The target here is a thioesterase domain-containing protein from Actinomycetes, possibly one domain of a longer chain. Thioesterases, as a family, hydrolyse thioester bonds. The binder is a nanobody of 125 residues, and both proteins are numbered sequentially along the chains shown, not by an antibody scheme.

Target sequence: MVATMPVSGNTQLQHMLHGGASAVLAESLGSLGAALHAGEGRIAVGVDINATHHLPVRSGTVTGVATALHLGGTTASYEVVITDEAGRRVCTARITCAIHGRRKRG

Starting nanobody: QVQLQESGGGLVQAGGSLRLSCAASGGTEKNDFEGWFRQAPGKEREFVAASNTPIIFYYYADSVRGRFTISRDNAKNTVYLEMNSLKPEDTAVYYCAAEDSKKGGSMPPGEYGFWGQGTQVTVSS

A model of the two together, with the target as the first chain:
Amino acid sequence: MVATMPVSGNTQLQHMLHGGASAVLAESLGSLGAALHAGEGRIAVGVDINATHHLPVRSGTVTGVATALHLGGTTASYEVVITDEAGRRVCTARITCAIHGRRKRG
Amino acid sequence: QVQLQESGGGLVQAGGSLRLSCAASGGTEKNDFEGWFRQAPGKEREFVAASNTPIIFYYYADSVRGRFTISRDNAKNTVYLEMNSLKPEDTAVYYCAAEDSKKGGSMPPGEYGFWGQGTQVTVSS
């Protein structure tokens, strides 16, 4: 699973990519992966995220790559690595999601 | 209530390009997650591409990375999927989907999402 995010529009006052935006990208990508693994009729809910921000980014696009660490019936975990356009590691994250079955919940 | 209408499908030769559109109407708020899924005959529906707001992320399945591009026109409330370098394996019904952030739930569309009726894309060899 791969995602990209433009730095433009996701910066703070110092014109650098907001550290929170990187964490949201990582959580979003990992949660998407978990939801797709869970399939229709089940829900994936994020329960834990750890993110380390290594490098600032001022412009261009960052790319996140999610790699499955565990794909279970009740949990899924992903590592997300975010890189800049030069391929430098900007953020490393791990996302764990809980998977719930659904039986006529509404 | 949100209504989604896909357009732009059709028949194209391998290596060709198509642009799909998904026009959204009937909602009073922007959707946090809008994107594309596809379903080939005899297969489960699979994720293709998506974007979200207000922090704009562009997500792609590995199978379409580098070939497909998702974009938005917020003034027209429309999401686009630019499909390049098409392969016979891309043949499917393509569905637009959206999720309203105020309903909560999972990131991708699911029981809380809205779906269009689909548009056929056929890639001949």

Everything below, structures and outcomes alike, is computed rather than measured: plausible, but still only prediction.

The nanobody sits on a mostly greasy patch of the target, made by the strand Met1 to Pro6 and the helical stretch from Val24 to Leu36, with charged Glu40 and Arg102 at the edge. In CDR2, the nanobody's Phe57 lies against the target's Met5, Val24, Leu25 and Ser28, and its Tyr59 covers Ala3, Ser28, Leu29 and Leu32. The backbones of Tyr58 and Tyr60 hydrogen-bond to the backbones of target Thr4 and Val2. The framework helps: Phe37 and Phe47 rest on the helix, Arg45 forms a salt bridge with target Glu40, and Asp62 bonds to the backbone of Met1. Phe33 (CDR1) and Pro108 (CDR3) both meet Leu32, while Glu111 (CDR3) pairs with Arg102. This design is the first reference, and each mutant is compared with the reference of its moment.

First mutant: tyrosine 59 to aspartate with tyrosine 112 to phenylalanine; predicted classification: strongly affinity-reducing. The reference is unchanged. Tyr59 is an aromatic in the middle of the greasy patch, whereas residue 112 has no steady contact to lose. The model can't place either new side chain reliably, so the contacts don't settle the cause. A likely reason is that a small, negatively charged group suits Ala3, Leu29 and Leu32 poorly.

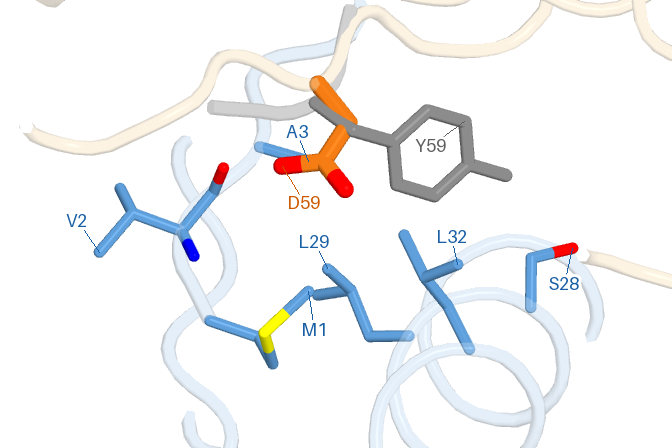
Close-up of tyrosine 59 to aspartate, with the old side chain gray, the new one orange and the target's Met1, Val2, Ala3, Ser28, Leu29 and Leu32 blue. These views use one predicted model apiece and draw its polar contacts as dashes; the discussion ignores those that don't recur across predictions.

With the reference as the baseline, tyrosine 58 to histidine plus tyrosine 59 to arginine is predicted to lower affinity for the target by a large margin, so it is dropped. Tyr58 contributes a backbone bond to target Thr4, and Tyr59 the same broad packing as before. Again the new positions are too uncertain to read contacts from. Arginine is long enough to reach, but its charge probably fits badly among the target's leucines.

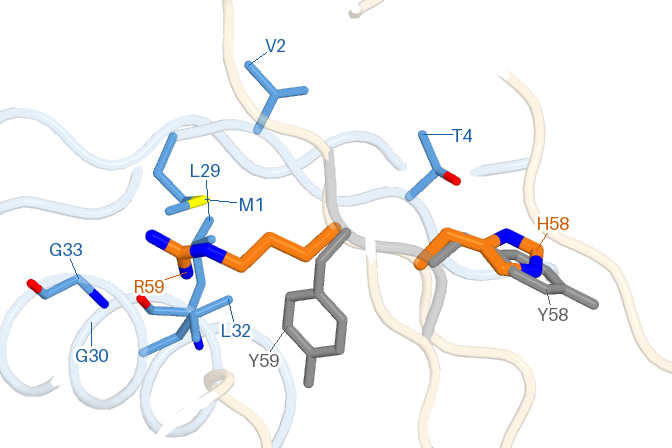
Close-up of tyrosine 58 to histidine and tyrosine 59 to arginine, laid onto the earlier design's pose, with target Met1, Val2, Thr4, Leu29, Gly30, Leu32 and Gly33.

Against the target, the variant with proline 108 to glutamine and tyrosine 112 to glutamate is expected to perform worse than the reference, which stays. Pro108 is a compact, nonpolar CDR3 residue resting on target Leu32, and Tyr112 touches nothing steadily. Neither replacement is placed with confidence. Swapping proline for a polar amide beside a leucine plausibly costs something, though the added negative charge at 112 could matter too.

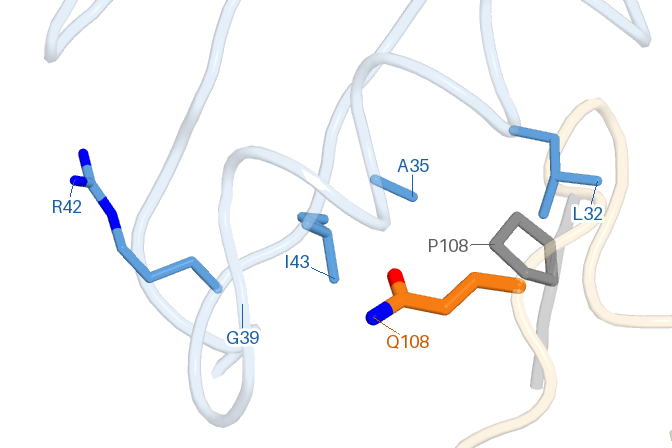
Close-up of proline 108 to glutamine, with target Leu32, Ala35, Gly39, Arg42 and Ile43.

Following phenylalanine 33 to valine and tyrosine 58 to tryptophan, binding to the target is predicted to be reduced, and the reference holds. Phe33 reaches from CDR1 to target Leu32, and Tyr58 supplies the backbone bond to Thr4. The modelled pose is too unsure to show what becomes of either. Valine is smaller than phenylalanine and may cover Leu32 less well, but the tryptophan can't be ruled out as the culprit.

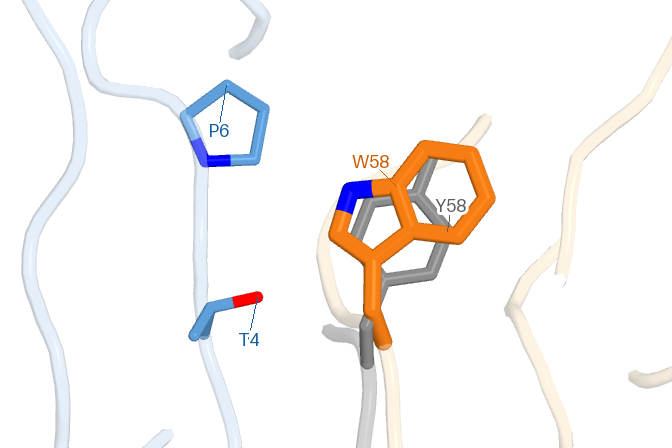
Close-up of tyrosine 58 to tryptophan, with target Thr4 and Pro6.

Next mutant: phenylalanine 57 to isoleucine with tyrosine 58 to leucine; predicted classification: strongly affinity-enhancing. It becomes the new reference. Ile57 still packs against the target's Met5 and Leu25 but gives up Val24 and Ser28, and Leu58 keeps the backbone bond to Thr4. The whole pose shifts: Glu111 gains a salt bridge with target Arg105, while Phe33 leaves Leu32 and Met107 leaves Ser28. Perhaps two aliphatic side chains simply suit this greasy edge better than two aromatics, but the shift means the gain can't be pinned on either edit.

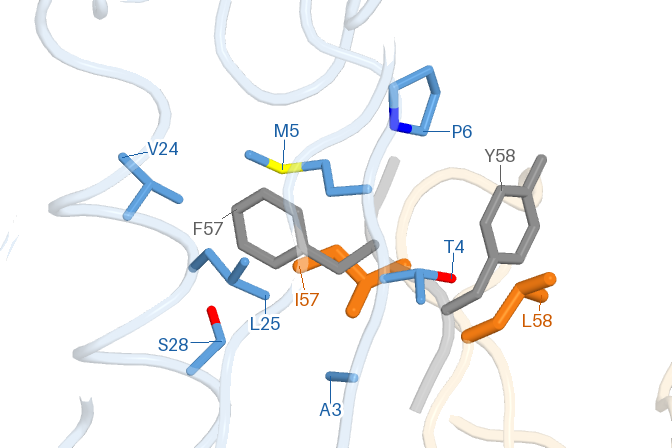
Close-up of phenylalanine 57 to isoleucine and tyrosine 58 to leucine, with target Ala3, Thr4, Met5, Pro6, Val24, Leu25 and Ser28.

With that reference as the baseline, isoleucine 55 to arginine plus glycine 110 to tyrosine is predicted to raise affinity for the target, and both edits are carried forward. Ile55 had no steady contact; Arg55 now lies along target Val24. Gly110 only grazed Glu40; Tyr110 packs against Gly39 and Glu40. The pose moves again, bringing Ile56 onto Pro6 and Pro108 back onto Leu32, at the price of Glu111's bridge to Arg105. The likely reason is size: both positions now have side chains large enough to reach the target.

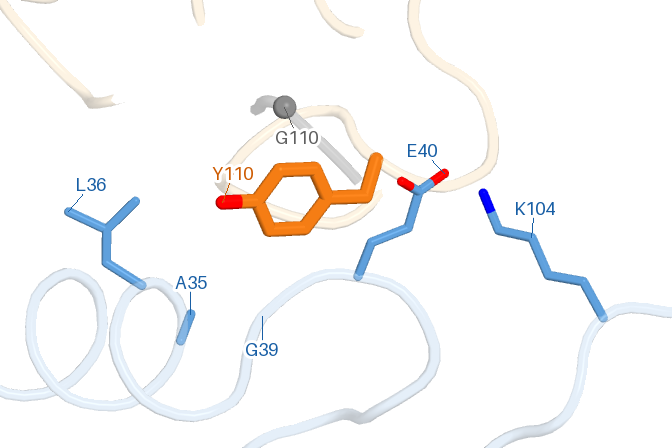
Close-up of glycine 110 to tyrosine, with target Ala35, Leu36, Gly39, Glu40 and Lys104.

Against the target, the variant with methionine 107 to isoleucine and tyrosine 110 to histidine is expected to perform worse than the reference, so neither edit is kept. Met107 had only faint contact with Leu32 and Ala35, and Ile107 merely brushes Ser31. His110 stays against Glu40 but lets go of Gly39, and the framework's Phe37 loses Leu36. Histidine's smaller ring may cover less of the surface than tyrosine's does.

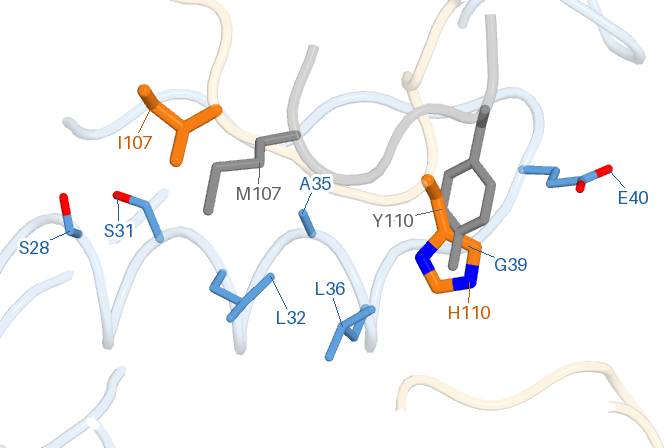
Close-up of methionine 107 to isoleucine and tyrosine 110 to histidine, with target Ser28, Ser31, Leu32, Ala35, Leu36, Gly39 and Glu40.

Following isoleucine 57 to valine and leucine 58 to phenylalanine, binding to the target is predicted to be reduced, and the reference stands. On paper little changes locally: Val57 still meets Met5 and Leu25, and Phe58 keeps the backbone bond to Thr4. The one listed loss is distant, Phe37 leaving target Leu36. Valine is slightly smaller than isoleucine, which may loosen the fit, but these contacts don't really explain the drop.

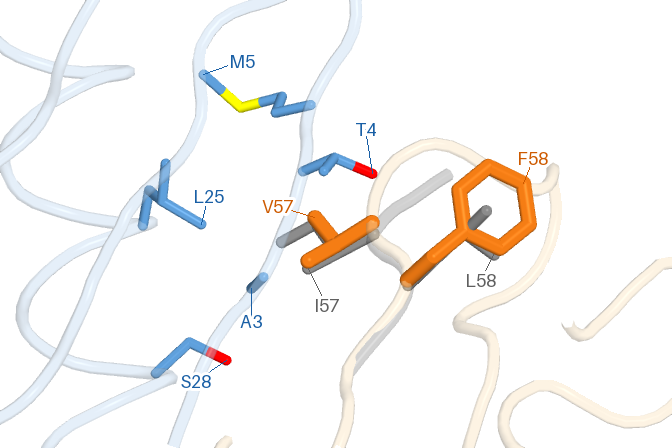
Close-up of isoleucine 57 to valine and leucine 58 to phenylalanine, with target Ala3, Thr4, Met5, Leu25 and Ser28.

Next mutant: leucine 58 to tryptophan with tyrosine 59 to asparagine; predicted classification: affinity-reducing. The reference doesn't move. Trp58 keeps the bond to Thr4 and adds packing on Pro6, yet Asn59 holds on to Leu32 alone, giving up Ala3, Ser28 and Leu29. CDR3 rearranges, with Pro109 reaching Ala35 and Leu36 and Tyr110 also reaching Leu36, while Phe37 and Pro108 lose their leucines. A small polar side chain probably can't replace the breadth of tyrosine 59.

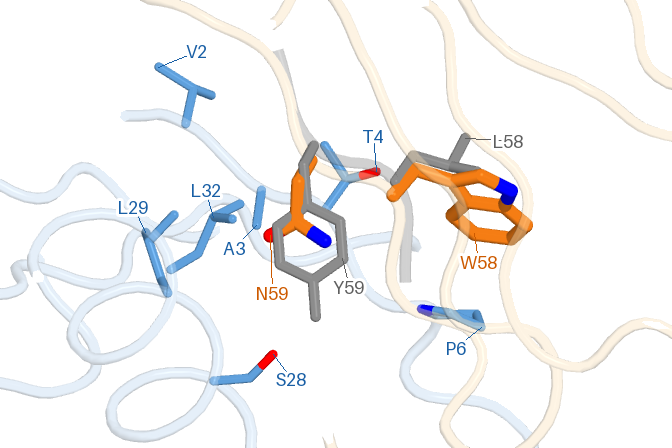
Close-up of leucine 58 to tryptophan and tyrosine 59 to asparagine, with target Val2, Ala3, Thr4, Pro6, Ser28, Leu29 and Leu32.

With the reference as the baseline, leucine 58 to isoleucine plus tyrosine 59 to serine is predicted to lower affinity for the target by a large margin, and it is set aside. Ile58 retains the Thr4 backbone bond. Ser59 makes only faint contact with Val2, Ala3 and Leu32, and the pose shifts. Pro109 picks up Ala35 and Leu36 as Phe37 and Pro108 lose their packing. The likeliest reason is that serine is too small to fill tyrosine's place.

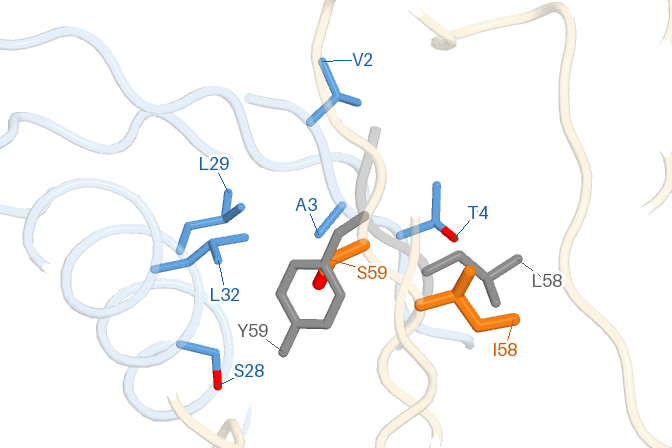
Close-up of leucine 58 to isoleucine and tyrosine 59 to serine, with target Val2, Ala3, Thr4, Ser28, Leu29 and Leu32.

Against the target, the variant with isoleucine 57 to phenylalanine and tyrosine 110 to arginine is expected to perform far worse than the reference, which remains in place. Phe57 holds Met5 and Leu25 and regains Val24, so that site looks busier than before. Arg110, however, has no steady contact where Tyr110 covered Gly39 and Glu40, and Phe37 again leaves Leu36. Losing the aromatic at 110 may well contribute, but the pair doesn't isolate it.

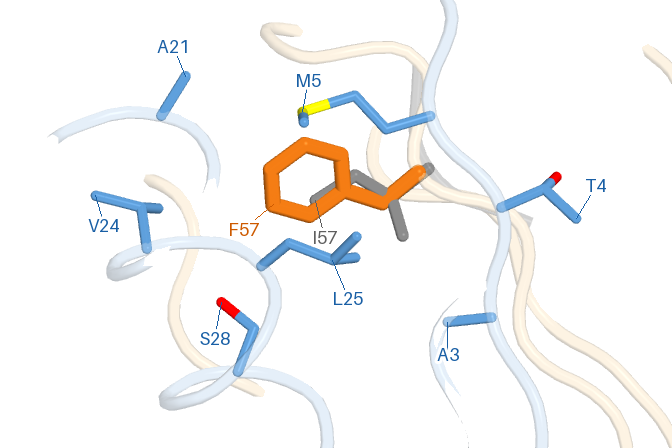
Close-up of isoleucine 57 to phenylalanine, with target Ala3, Thr4, Met5, Ala21, Val24, Leu25 and Ser28.

Following isoleucine 57 to leucine and leucine 58 to glycine, binding to the target is predicted to be reduced, and the reference is retained. Leu57 turns to Pro6 and forms a backbone bond with Thr4, leaving Met5 and Leu25. Gly58 keeps its own backbone bond there. Ile56 swaps Pro6 for Leu25, Arg55 loses Val24 and Phe37 loses Leu36. Glycine has no side chain and is flexible, which may be what lets this loop resettle less favorably.

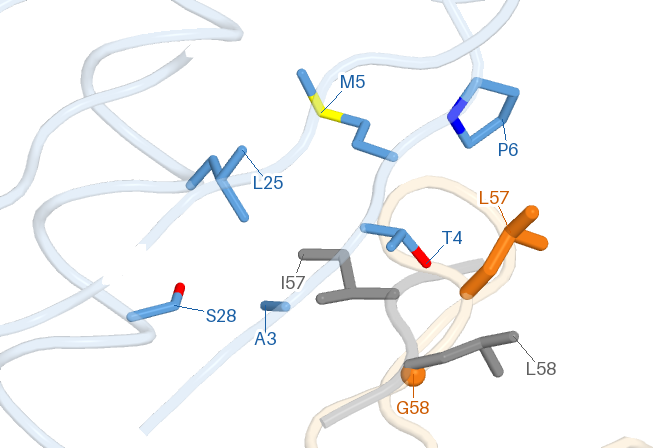
Close-up of isoleucine 57 to leucine and leucine 58 to glycine, with target Ala3, Thr4, Met5, Pro6, Leu25 and Ser28.

Next mutant: isoleucine 56 to asparagine with tyrosine 112 to phenylalanine; predicted classification: affinity-enhancing. Both edits enter the new reference. Asn56 stays on target Pro6, just as Ile56 did, and Phe112 now skims Leu32. Elsewhere Phe33 recovers Leu32, and Tyr59 and Tyr110 each gain a hydrogen bond with Ser28, while Pro108 leaves Leu32. Those added polar bonds are a plausible source of the gain, though which edit brings them about isn't clear.

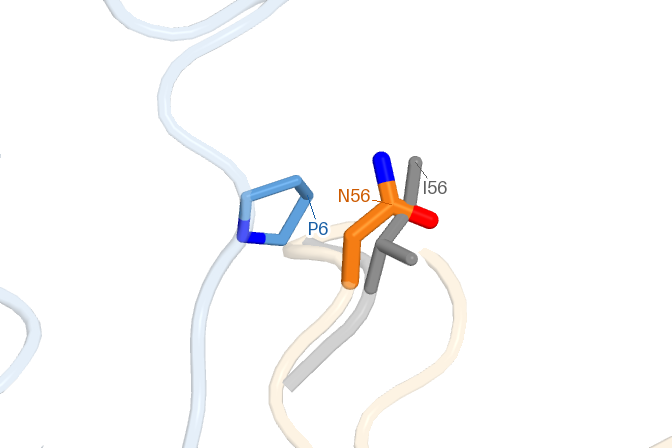
Close-up of isoleucine 56 to asparagine, with target Pro6.

With this reference as the baseline, isoleucine 57 to proline plus glutamate 111 to aspartate is predicted to lower affinity for the target, and it goes no further. Pro57 has only light contact with Thr4, Met5 and Leu25. Asp111 keeps the salt bridge to Arg102 but loses the packing on Ile43 and Arg102 that Glu111 had. Arg55 gains packing and a backbone hydrogen bond to Asn10, while Tyr59 loses its bond to Ser28 and Pro108 its contact with Ser31. Aspartate is the shorter acid, which probably explains its thinner contact.

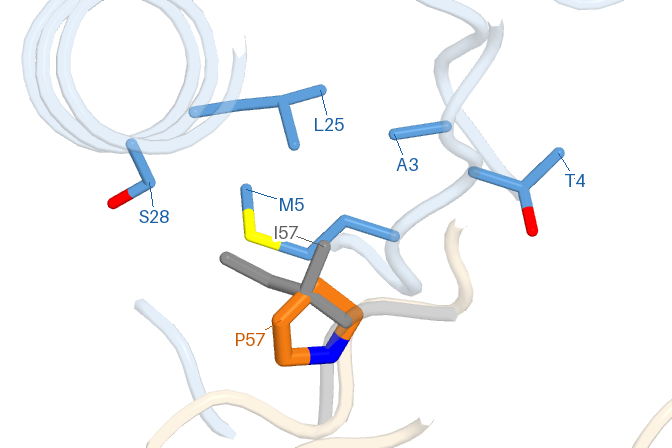
Close-up of isoleucine 57 to proline, with target Ala3, Thr4, Met5, Leu25 and Ser28.

Against the target, the variant with isoleucine 57 to phenylalanine and phenylalanine 112 to tyrosine is expected to perform worse than the reference, so the reference stays. Phe57 touches Met5, Val24, Leu25 and Ser28, more than Ile57 does. Tyr112 loses the light touch on Leu32, Phe33 also leaves Leu32, and Tyr110 gives up both its packing and its hydrogen bond at Ser28. The local gain at 57 seems not to repay those losses.

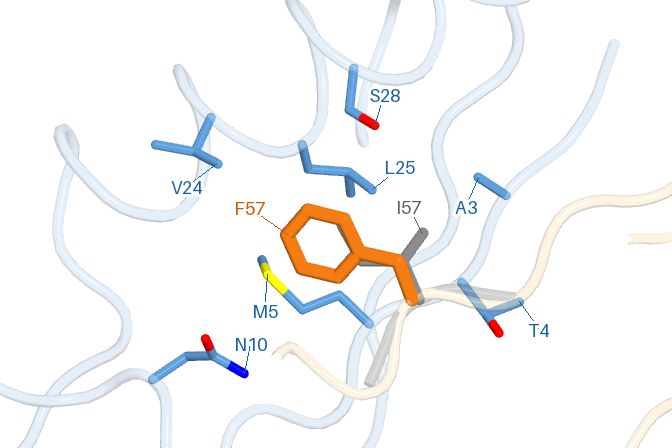
Close-up of isoleucine 57 to phenylalanine, with target Ala3, Thr4, Met5, Asn10, Val24, Leu25 and Ser28.

Following tyrosine 59 to valine and glutamate 111 to arginine, binding to the target is predicted to be strongly reduced, and the reference is kept. Val59 still packs against Met1, Ala3, Leu29 and Leu32, but the contact and hydrogen bond with Ser28 are gone. Arg111 only brushes Ile43, and the salt bridge to Arg102 is lost. Phe33 picks up Ser28, while Pro108 leaves Ser31 and Tyr110 leaves Ser28. Placing a positive charge near the target's own arginine is a likely part of the cost.

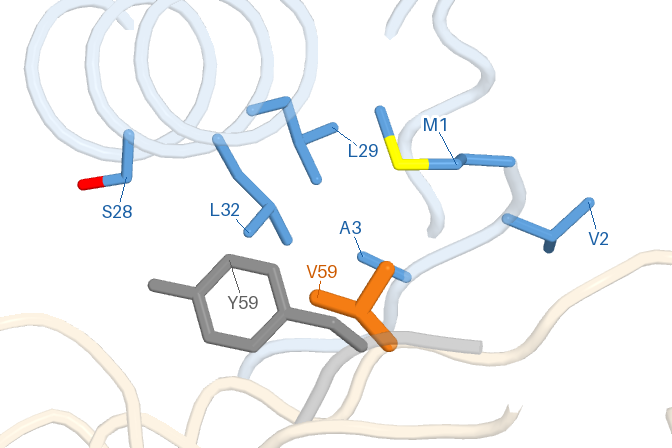
Close-up of tyrosine 59 to valine, with target Met1, Val2, Ala3, Ser28, Leu29 and Leu32.

The overall best is therefore the reference carrying isoleucine 55 to arginine, isoleucine 56 to asparagine, phenylalanine 57 to isoleucine, tyrosine 58 to leucine, glycine 110 to tyrosine and tyrosine 112 to phenylalanine. It is predicted to bind far better than the starting design.

Final nanobody: QVQLQESGGGLVQAGGSLRLSCAASGGTEKNDFEGWFRQAPGKEREFVAASNTPRNILYYADSVRGRFTISRDNAKNTVYLEMNSLKPEDTAVYYCAAEDSKKGGSMPPYEFGFWGQGTQVTVSS

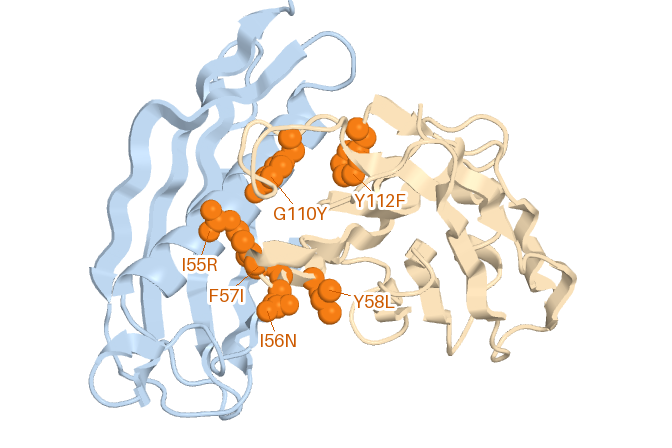
The whole final complex, with the target pale blue, the binder pale orange and the side chains that differ from the start shown as orange spheres.

So what does this target want? All of this is what the predictions favor, and since every mutant pairs two edits, the lessons for single positions stay tentative. The steadiest is tyrosine at 59: it is broad enough to cover Ala3, Leu29 and Leu32 and polar enough to bond with Ser28. Aspartate, arginine, asparagine, serine and valine all sit in losing pairs. At 57, a mid-sized aliphatic, isoleucine, is favored; valine, leucine, proline and phenylalanine all appear in weaker mutants, even where phenylalanine touches more of the target. At 58, leucine does best, but the Thr4 bond comes from the backbone and survives several substitutions, so the side chain's role is unclear.

Around that core, arginine at 55 and asparagine at 56 are compatible with Val24 and Pro6. In CDR3, tyrosine at 110 is preferred over the histidine and arginine tried, and glutamate at 111 suits Arg102, with aspartate weaker and arginine best avoided. Proline at 108, phenylalanine at 33 and methionine at 107 are worth keeping, though each was challenged only once. Phenylalanine at 112 is a mild preference at most. Leave the framework contacts alone too: Phe37 and Phe47 on the greasy helix, Arg45 with Glu40, and Tyr60, Asp62 and Arg65 along the Met1 and Val2 strand. Above all, avoid small or charged side chains at 59, and don't judge an edit by its local contacts alone, because several losing mutants gain contacts in one place and lose them in another.